# Mutating a minibinder against 1-acyl-sn-glycerol-3-phosphate acyltransferase

Our target was a bacterial 1-acyl-sn-glycerol-3-phosphate acyltransferase.

Target sequence: MGLHPATFTRLRPLRALAAACLRLSGWRIEGQLPELPRYVVIGAPHTSNWDFALMLAMALHFRVEFVWMGKDSLFASPLGGLFRWLGGVPVDRSRPHGLVDAAVAAFDARERLVLVIAPEGTRKQVQRWRTGFYHIAAQAGVPILLAYVDARRRVGGLGPLFHPTGDAQADMAAIRAFYAPYDA

Starting binder: SKLLKFAKEFVKRAKKSGSKRALAAAKMFLDFVEEVEEESDDDDDDDDDDDDDEVFAAAAAFFLLFMFFGDPNGDGGDFKELFAEFLLYLQ

Modelled complex:
């Protein structure tokens, strides 16, 4: 499946606009991109369009050419071209193991890939995390960058790299523990 | 251009609304459009594909302004309607 990484993050006018938005809103960005060619990124569970806007602003700030996975219906809409231009790739949720296999194949086929995945399975509640991102990272042999949103400090940040150990239960518990202070 | 005309109309509507937040966002959008069209004029190669890129860049810019200066939790009221008009206007 063809991937179209988010090359829009290199556009100077858009980067300047995003920087101005952050500055005037009192939001700031913390952290550094890892010096790695291939990794998975997860962030705060999706509960609003704000998280997506902050993700775009952070991607523009860091100039990261990322790929993100979205629901098939987004790409069938009249805005499908925009979502693809933003680096989006449709996901067929009727085949859950197909998602993991496709993502691992994408990592295997490329020297460079930054894949952004939402860890939660429902829009309403984030208490039950899907484990697809973990299995992708473990099977592709890449680490997971733990991005976060701290609304109290008005910060979007890049946290630590997490390296899967093979003990999925313990690894997921550790990842959830990192996010516990940021649960709204 | 159509994009520039829309950006100027957006400022005009934001002034009528009386909202300082909307006016600030509209002015930032106009500045963005002017810069994008100026940068496109300086690019000597592959200009034919830039029109689609300009529209998508403007849509992304509008979305960022909408989320940072509109209603951050809600449907976005007037910004949502203006975004829909923006997309129809450019089609």
């Amino acid at each position: 499946m063809g991937l179209h990484p988010a090359t829009f993050t290199r556009l100077r006018p858009l980067r300047a606009l995003a920087a101005a938005c952050l500055r005037l809103s009192g939001w700031r960005i913390e952290g550094q991109l890892p010096e790695l060619p291939r990794y998975v990124v997860i962030g705060a569970p999706h509960t609003s369009n704000w998280d997506f806007a902050l993700m775009l602003a952070m991607a523009l700030h860091f100039r990261v050419e990322f790929v993100w996975m979205g629901k098939d219906s987004l790409f069938a809409s009249p805005l499908g071209g925009l979502f693809r231009w933003l680096g989006g790739v449709p996901v067929d949720r009727s085949r859950p193991h197909g998602l993991v296999d496709a993502a691992v194949a994408a990592f295997d086929a490329r020297e460079r890939l930054v894949l952004v995945i939402a860890p939660e399975g429902t829009r309403k509640q984030v208490q039950r995390w899907r484990t697809g991102f973990y299995h992708i990272a473990a099977q592709a042999g890449v680490p997971i960058l733990l991005a976060y949103v701290d609304a109290r400090r008005r910060v979007g940040g890049l946290g630590p790299l997490f390296h899967p150990t093979g003990d999925a239960q313990a690894d997921m518990a550790a990842i959830r523990a990192f996010y516990a202070p940021y649960d709204a | 251009s159509k994009l520039l005309k829309f950006a100027k109309e957006f400022v005009k509507r934001a002034k009528k609304s009386g909202s300082k937040r909307a006016l600030a966002a509209a002015k930032m959008f106009l500045d963005f459009v002017e810069e994008v069209e100026e940068e496109s004029d300086d690019d000597d190669d592959d200009d034919d594909d830039d029109d689609d890129d300009e529209v998508f860049a403007a849509a992304a810019a509008f979305f960022l302004l909408f989320m940072f200066f509109g209603d951050p939790n809600g449907d976005g009221g007037d910004f949502k309607e203006l975004f829909a008009e923006f997309l129809l206007y450019l089609q």

All structures and binding changes here came from computational predictions of each variant's interface, and none was measured.

## p.Phe63Ile

With p.Phe63Ile in place, the target was predicted to be engaged about as well as by the parent, our starting binder. Phe63, in binder helix 3, lay against the target's Phe52, Ala53 and Leu56, and isoleucine reached the same residues, with some reshuffling nearby. So this patch apparently accepted a hydrophobic side chain without a ring. The parent was kept.

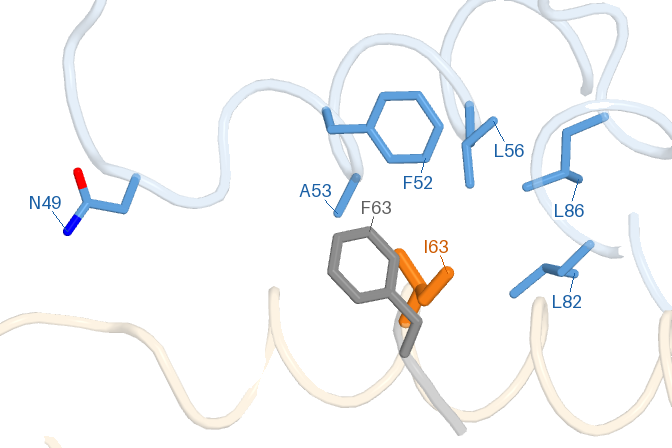
Here is p.Phe63Ile, with the old side chain gray, the new one orange, and target residues including Phe52, Ala53 and Leu56 blue. In every panel, a dashed line is a polar contact in that particular model; the text goes by what most predictions agree on, which may be fewer bonds.

## p.Ala61Ser/p.Leu65Phe/p.Leu87Gln

The p.Ala61Ser/p.Leu65Phe/p.Leu87Gln mutant, set against the parent, was a far weaker predicted binder. In the parent, Ala61 grazed target Leu14 and Leu17, Leu65 met Leu17 and Cys21, and Leu87, from helix 4, met Leu79. The mutant could not be placed reliably and was dropped. Polar groups beside leucines, or crowding by the new ring, might have been responsible.

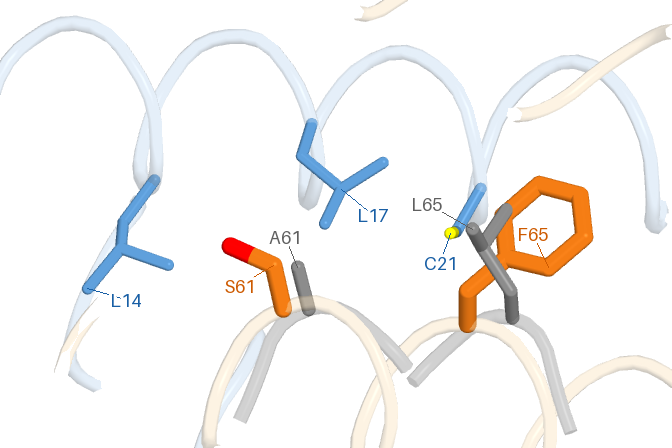
We see p.Leu65Phe and p.Ala61Ser with target Leu14, Leu17 and Cys21.

## p.Glu35Lys

With p.Glu35Lys, the modelled association seemed to hold. Glutamate and lysine both rested on target Pro13 from binder helix 2, although the binder's Met28 lost touch with target Ala20. Charge here evidently mattered little in this arrangement, and glutamate stayed.

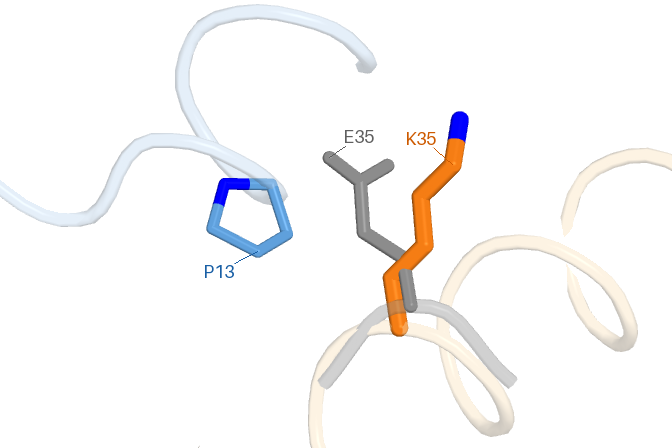
This is p.Glu35Lys beside target Pro13.

## p.Val36Leu/p.Ala59Leu/p.Leu64Thr

For p.Val36Leu/p.Ala59Leu/p.Leu64Thr, computed binding was far lower. The parent's Val36, Ala59 and Leu64 had touched target Pro13, Leu82 and Ala53, respectively. Leucine may have overfilled the alanine's space, and threonine offered less hydrophobic surface, but without a trustworthy mutant complex these remained guesses. The parent stood.

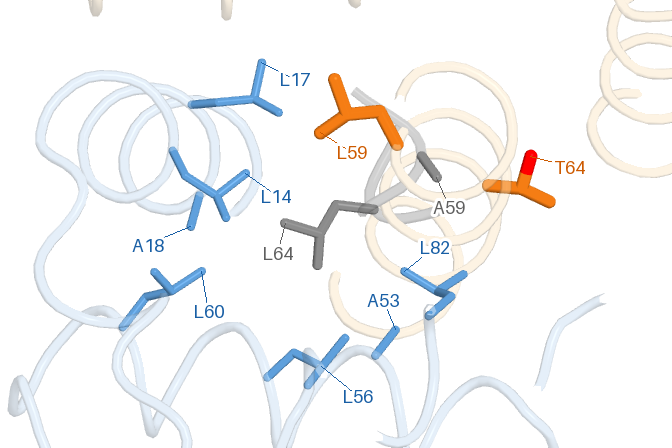
Overlaid on the parent's pose, p.Leu64Thr and p.Ala59Leu appear among target residues including Leu17, Ala53 and Leu82.

## p.Phe32Trp/p.Leu65Tyr/p.Phe69Leu

The predicted verdict on p.Phe32Trp/p.Leu65Tyr/p.Phe69Leu was that binding worsened greatly. These positions had lined one helical stretch of the target: Phe32 against its Pro13, Leu14 and Leu17, Leu65 against Leu17 and Cys21, and Phe69 against Cys21 and Leu24. Larger rings perhaps held that helix away, but no dependable arrangement emerged, and no single mutation could be blamed. All were discarded.

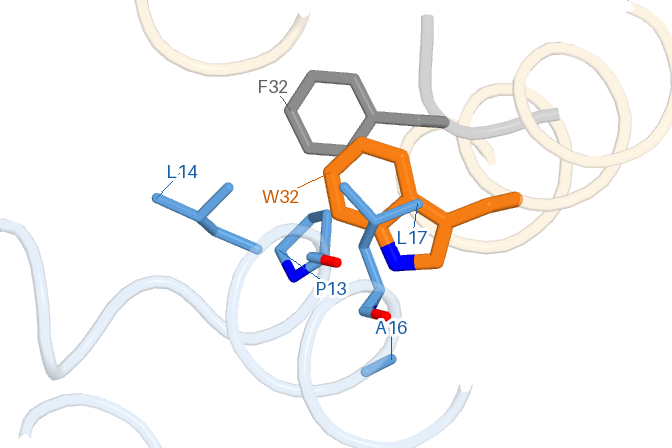
Here p.Phe32Trp is superimposed on the parent's pose, with target Pro13, Leu14, Ala16 and Leu17.

## p.Phe68His

With p.Phe68His in place, the target was expected to be engaged far worse than by the parent. Phe68 had reached from helix 3 in among target Cys21, Leu22, Ser25, Trp50 and Ala57. Histidine alone left the binder without a convincing placement, probably because its polar ring was costly to bury in such mostly hydrophobic surroundings. Phenylalanine stayed.

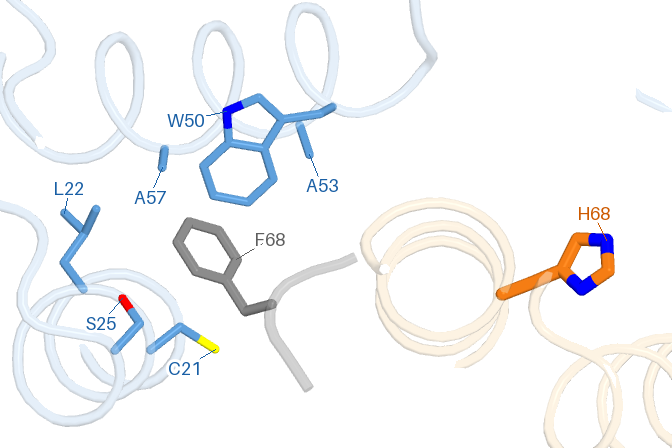
Set onto the parent's pose, p.Phe68His is shown with target Cys21, Leu22, Ser25, Trp50 and Ala57.

## p.Glu39Asp/p.Phe56Leu/p.Phe68Leu

The p.Glu39Asp/p.Phe56Leu/p.Phe68Leu mutant was predicted to be roughly the parent's equal as a binder. Asp39, like glutamate, only brushed target Pro13. Leu56 kept target Leu82 and Trp85 but lost Gly81. Leu68 touched only target Cys21 and Leu24, while the binder's Phe63 and Leu64 found different partners.

Compare that with histidine: at least in this combination, hydrophobic character seemed to matter more at position 68 than a ring. The parent was retained.

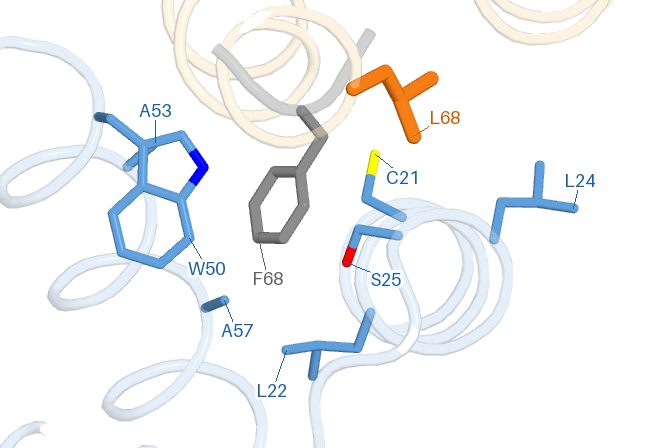
We see p.Phe68Leu with target residues including Cys21, Leu24 and Trp50.

## p.Asp53Phe/p.Leu64Ser/p.Phe68Val

With p.Asp53Phe/p.Leu64Ser/p.Phe68Val, the modelled association seemed to deteriorate sharply. The binder's Asp53 had hydrogen-bonded to target Trp85, which a phenylalanine side chain could not do. Serine removed bulk that had faced target Ala53, and valine was probably too short to fill the site around Cys21 and Trp50. Any of these might have mattered, since the mutant's position on the target was unresolved. It was set aside.

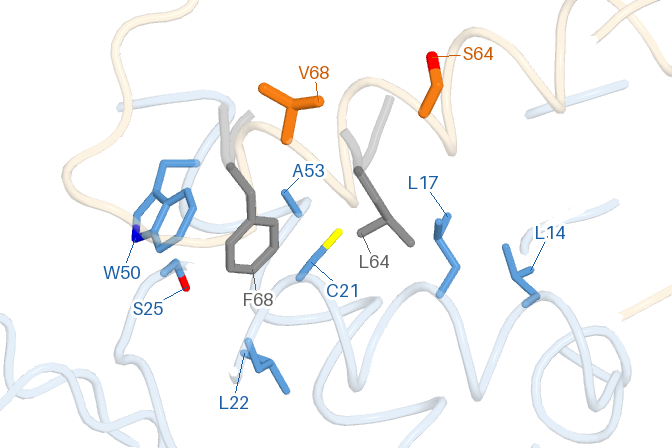
On the parent's pose, p.Phe68Val and p.Leu64Ser are overlaid near target Leu17, Cys21, Trp50 and Ala53.

## p.Phe32Tyr/p.Glu35Arg/p.Asp53Arg

For p.Phe32Tyr/p.Glu35Arg/p.Asp53Arg, predicted binding was much lower. Tyr32 still covered target Pro13, Leu14 and Leu17, but Arg35 let go of Pro13, and Arg53 merely skimmed target Leu11 and Trp85, without the hydrogen bond. That lost bond was a plausible cause, though it could not be separated from the added hydroxyl and charge reversals. The parent remained.

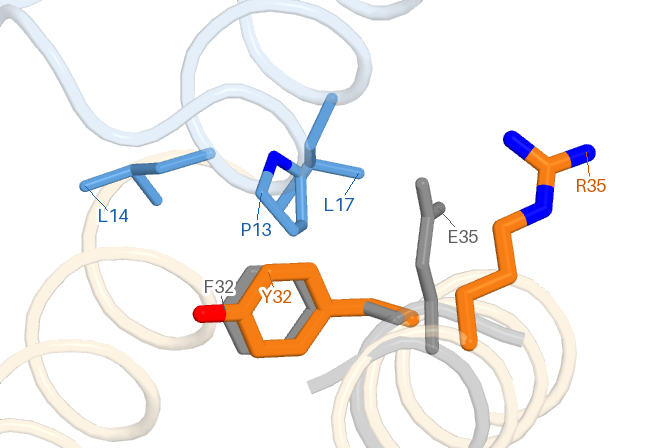
These are p.Phe32Tyr and p.Glu35Arg with target Pro13, Leu14 and Leu17.

## p.Phe56His/p.Phe66Ser/p.Met67Gln

The computed verdict on p.Phe56His/p.Phe66Ser/p.Met67Gln was that binding improved, and this helix 3 mutant became the parent. His56 preserved phenylalanine's contacts with target Gly81, Leu82 and Trp85. Position 66 had no lasting target partner before or after. Gln67 stayed against target Asn49 and Ala53, and where methionine had simply leaned on Trp50, its amide hydrogen-bonded to that residue's backbone. This bond may have helped, but none of these mutations was tested alone.

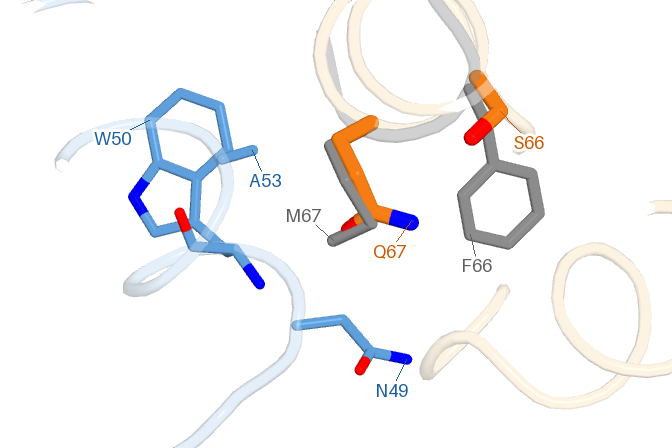
Here are p.Met67Gln and p.Phe66Ser with target Asn49, Trp50 and Ala53.

## p.Leu87Ile

With p.Leu87Ile in place, the target was predicted to be engaged about as well as by the new parent. Both isomers touched target Leu79 from helix 4, suggesting that this contact was insensitive to where the side chain branched. Leucine was kept.

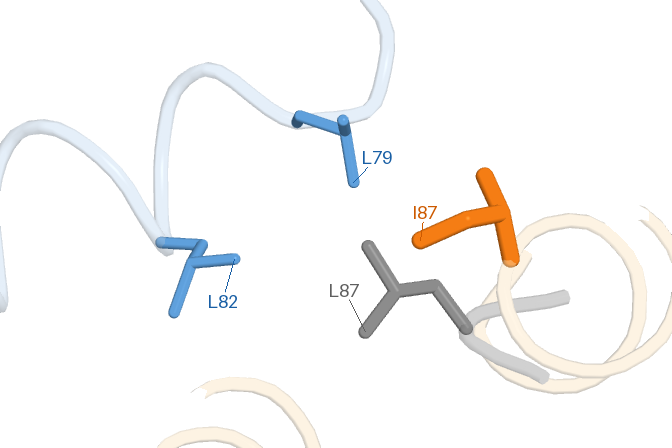
This is p.Leu87Ile with target Leu79 and Leu82.

## p.Phe32Thr

The p.Phe32Thr mutant, set against the parent, was a stronger predicted binder. Phenylalanine had lain on target Pro13 and Leu14, whereas threonine met Arg12, Pro13 and Ala16.

Notice how the rest of helix 2 responded. Its Arg21 gained target Leu24, Phe29 gained Pro13 as Glu35 left it, and Met28 traded Leu17 and Leu24 for Ala16. Removing the bulky ring probably let the helices settle together differently, a reading consistent with the earlier tryptophan and tyrosine mutants. This mutant became the parent.

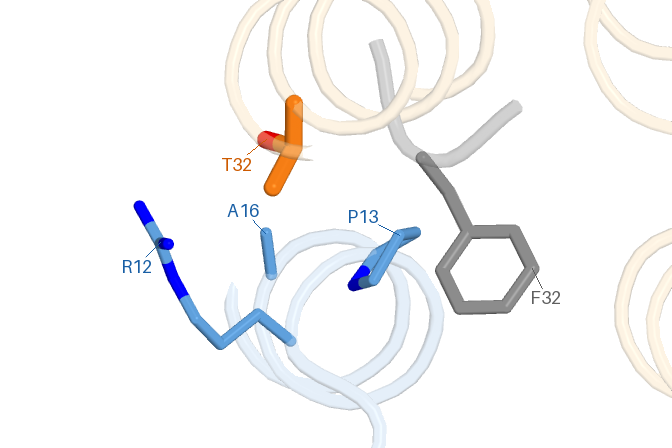
With the old binder laid onto the new pose, p.Phe32Thr appears beside target Arg12, Pro13 and Ala16.

## p.Met28Leu

With p.Met28Leu, the computed association seemed to deteriorate. Methionine had rested on target Ala16 and Ala20, while leucine touched Leu17, Ala20 and Leu24. The binder's Leu3 and Thr32 picked up contacts, but its Arg21 lost target Leu24, and Phe29 lost Pro13 and Leu17. Branched leucine may have disturbed a fit that flexible methionine allowed, and methionine stayed.

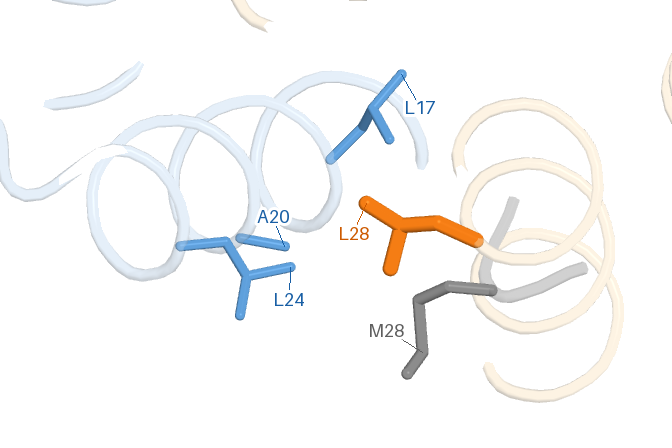
We see p.Met28Leu with target Leu17, Ala20 and Leu24, the old binder superimposed on the new pose.

## p.Ala25Val

For p.Ala25Val, predicted binding was lower. Ala25, in helix 2, had sat just within reach of target Leu17, Ala20, Cys21 and Leu24. Valine pressed against Leu17, Ala20 and Cys21, but the binder's Met28 came off target Ala16. The added bulk perhaps acted as a wedge, so closer local contact did not mean a better overall fit. Alanine was retained.

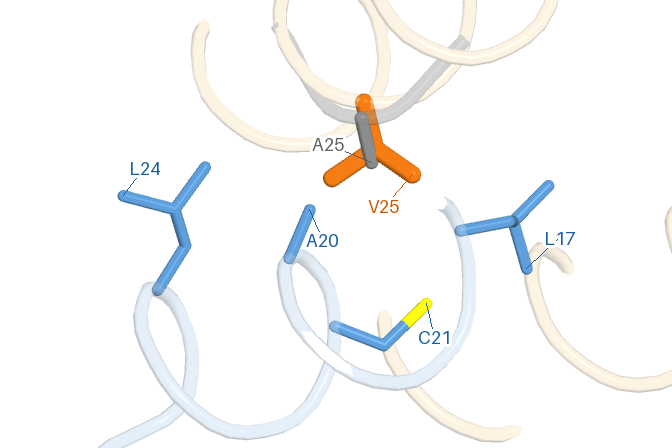
Here is p.Ala25Val among target Leu17, Ala20, Cys21 and Leu24.

## p.Glu35Ala/p.Val36Leu/p.Phe63Ile

The predicted verdict on p.Glu35Ala/p.Val36Leu/p.Phe63Ile was that binding worsened severely. In this parent, Glu35 formed a salt bridge with target Arg12, and Val36 touched Arg12 and Pro13. Their replacements reached only Pro13. Ile63 kept target Phe52 but lost Asn49, Ala53 and Leu56. The binder also moved, with its Arg21 leaving target Leu24 and its Phe29 leaving Pro13.

Recall that p.Phe63Ile and a charge reversal at position 35 had each been tolerated in the starting binder. That tolerance may have ended once Arg12 was engaged, or the cause may have been p.Val36Leu, which also appeared in an earlier, far poorer mutant. The parent was kept.

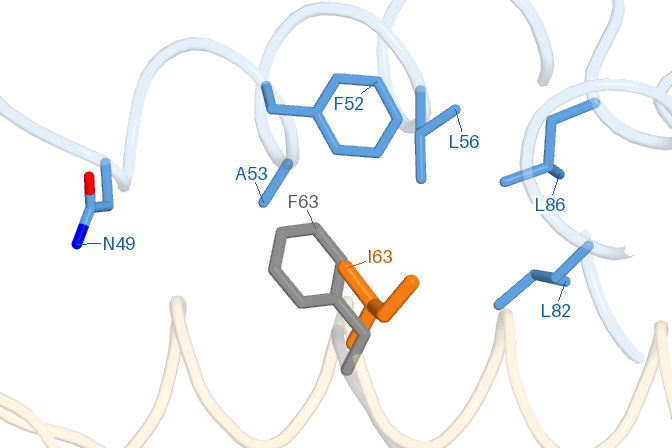
This is p.Phe63Ile with target residues including Asn49, Phe52, Ala53 and Leu56.

## What the predictions favored

The best design carried p.Phe32Thr/p.Phe56His/p.Phe66Ser/p.Met67Gln. It had a confidently modelled interface and was predicted to bind far better than the starting binder.

Final binder: SKLLKFAKEFVKRAKKSGSKRALAAAKMFLDTVEEVEEESDDDDDDDDDDDDDEVHAAAAAFFLLSQFFGDPNGDGGDFKELFAEFLLYLQ

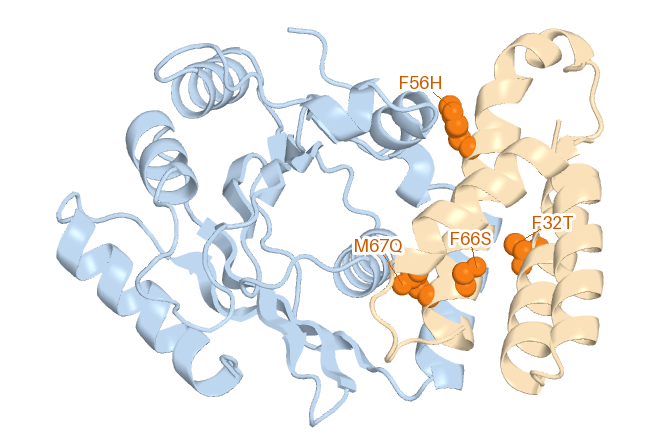
The whole final complex has the target pale blue, the binder pale orange, and side chains that differ from the start as orange spheres.

So what did this target want? Along binder helix 3, the predictions favored a hydrophobic face of Phe63, Leu64, Leu65, Phe68 and Phe69, with leucine or isoleucine at 87 in helix 4. Position 68 gave the clearest warning: leucine was tolerated in one combination, but polar histidine was not tolerated alone. Around that face, the favored design had polar residues, with Asp53 hydrogen-bonded to target Trp85, His56 beside it, and Gln67 against target Asn49 and Ala53. Glutamine's backbone hydrogen bond, however, was not evident in the final complex.

Along helix 2, the predictions favored small residues at 25 and 32, flexible Met28, and Val36, with acidic Glu35 and Glu39 pairing with target Arg12. They disfavored extra bulk at 25 and leucine at 28. Less certainly, because the mutations came in groups, they argued against enlarging positions 32, 36, 59 or 65, making 64 or 87 polar, or giving up Asp53.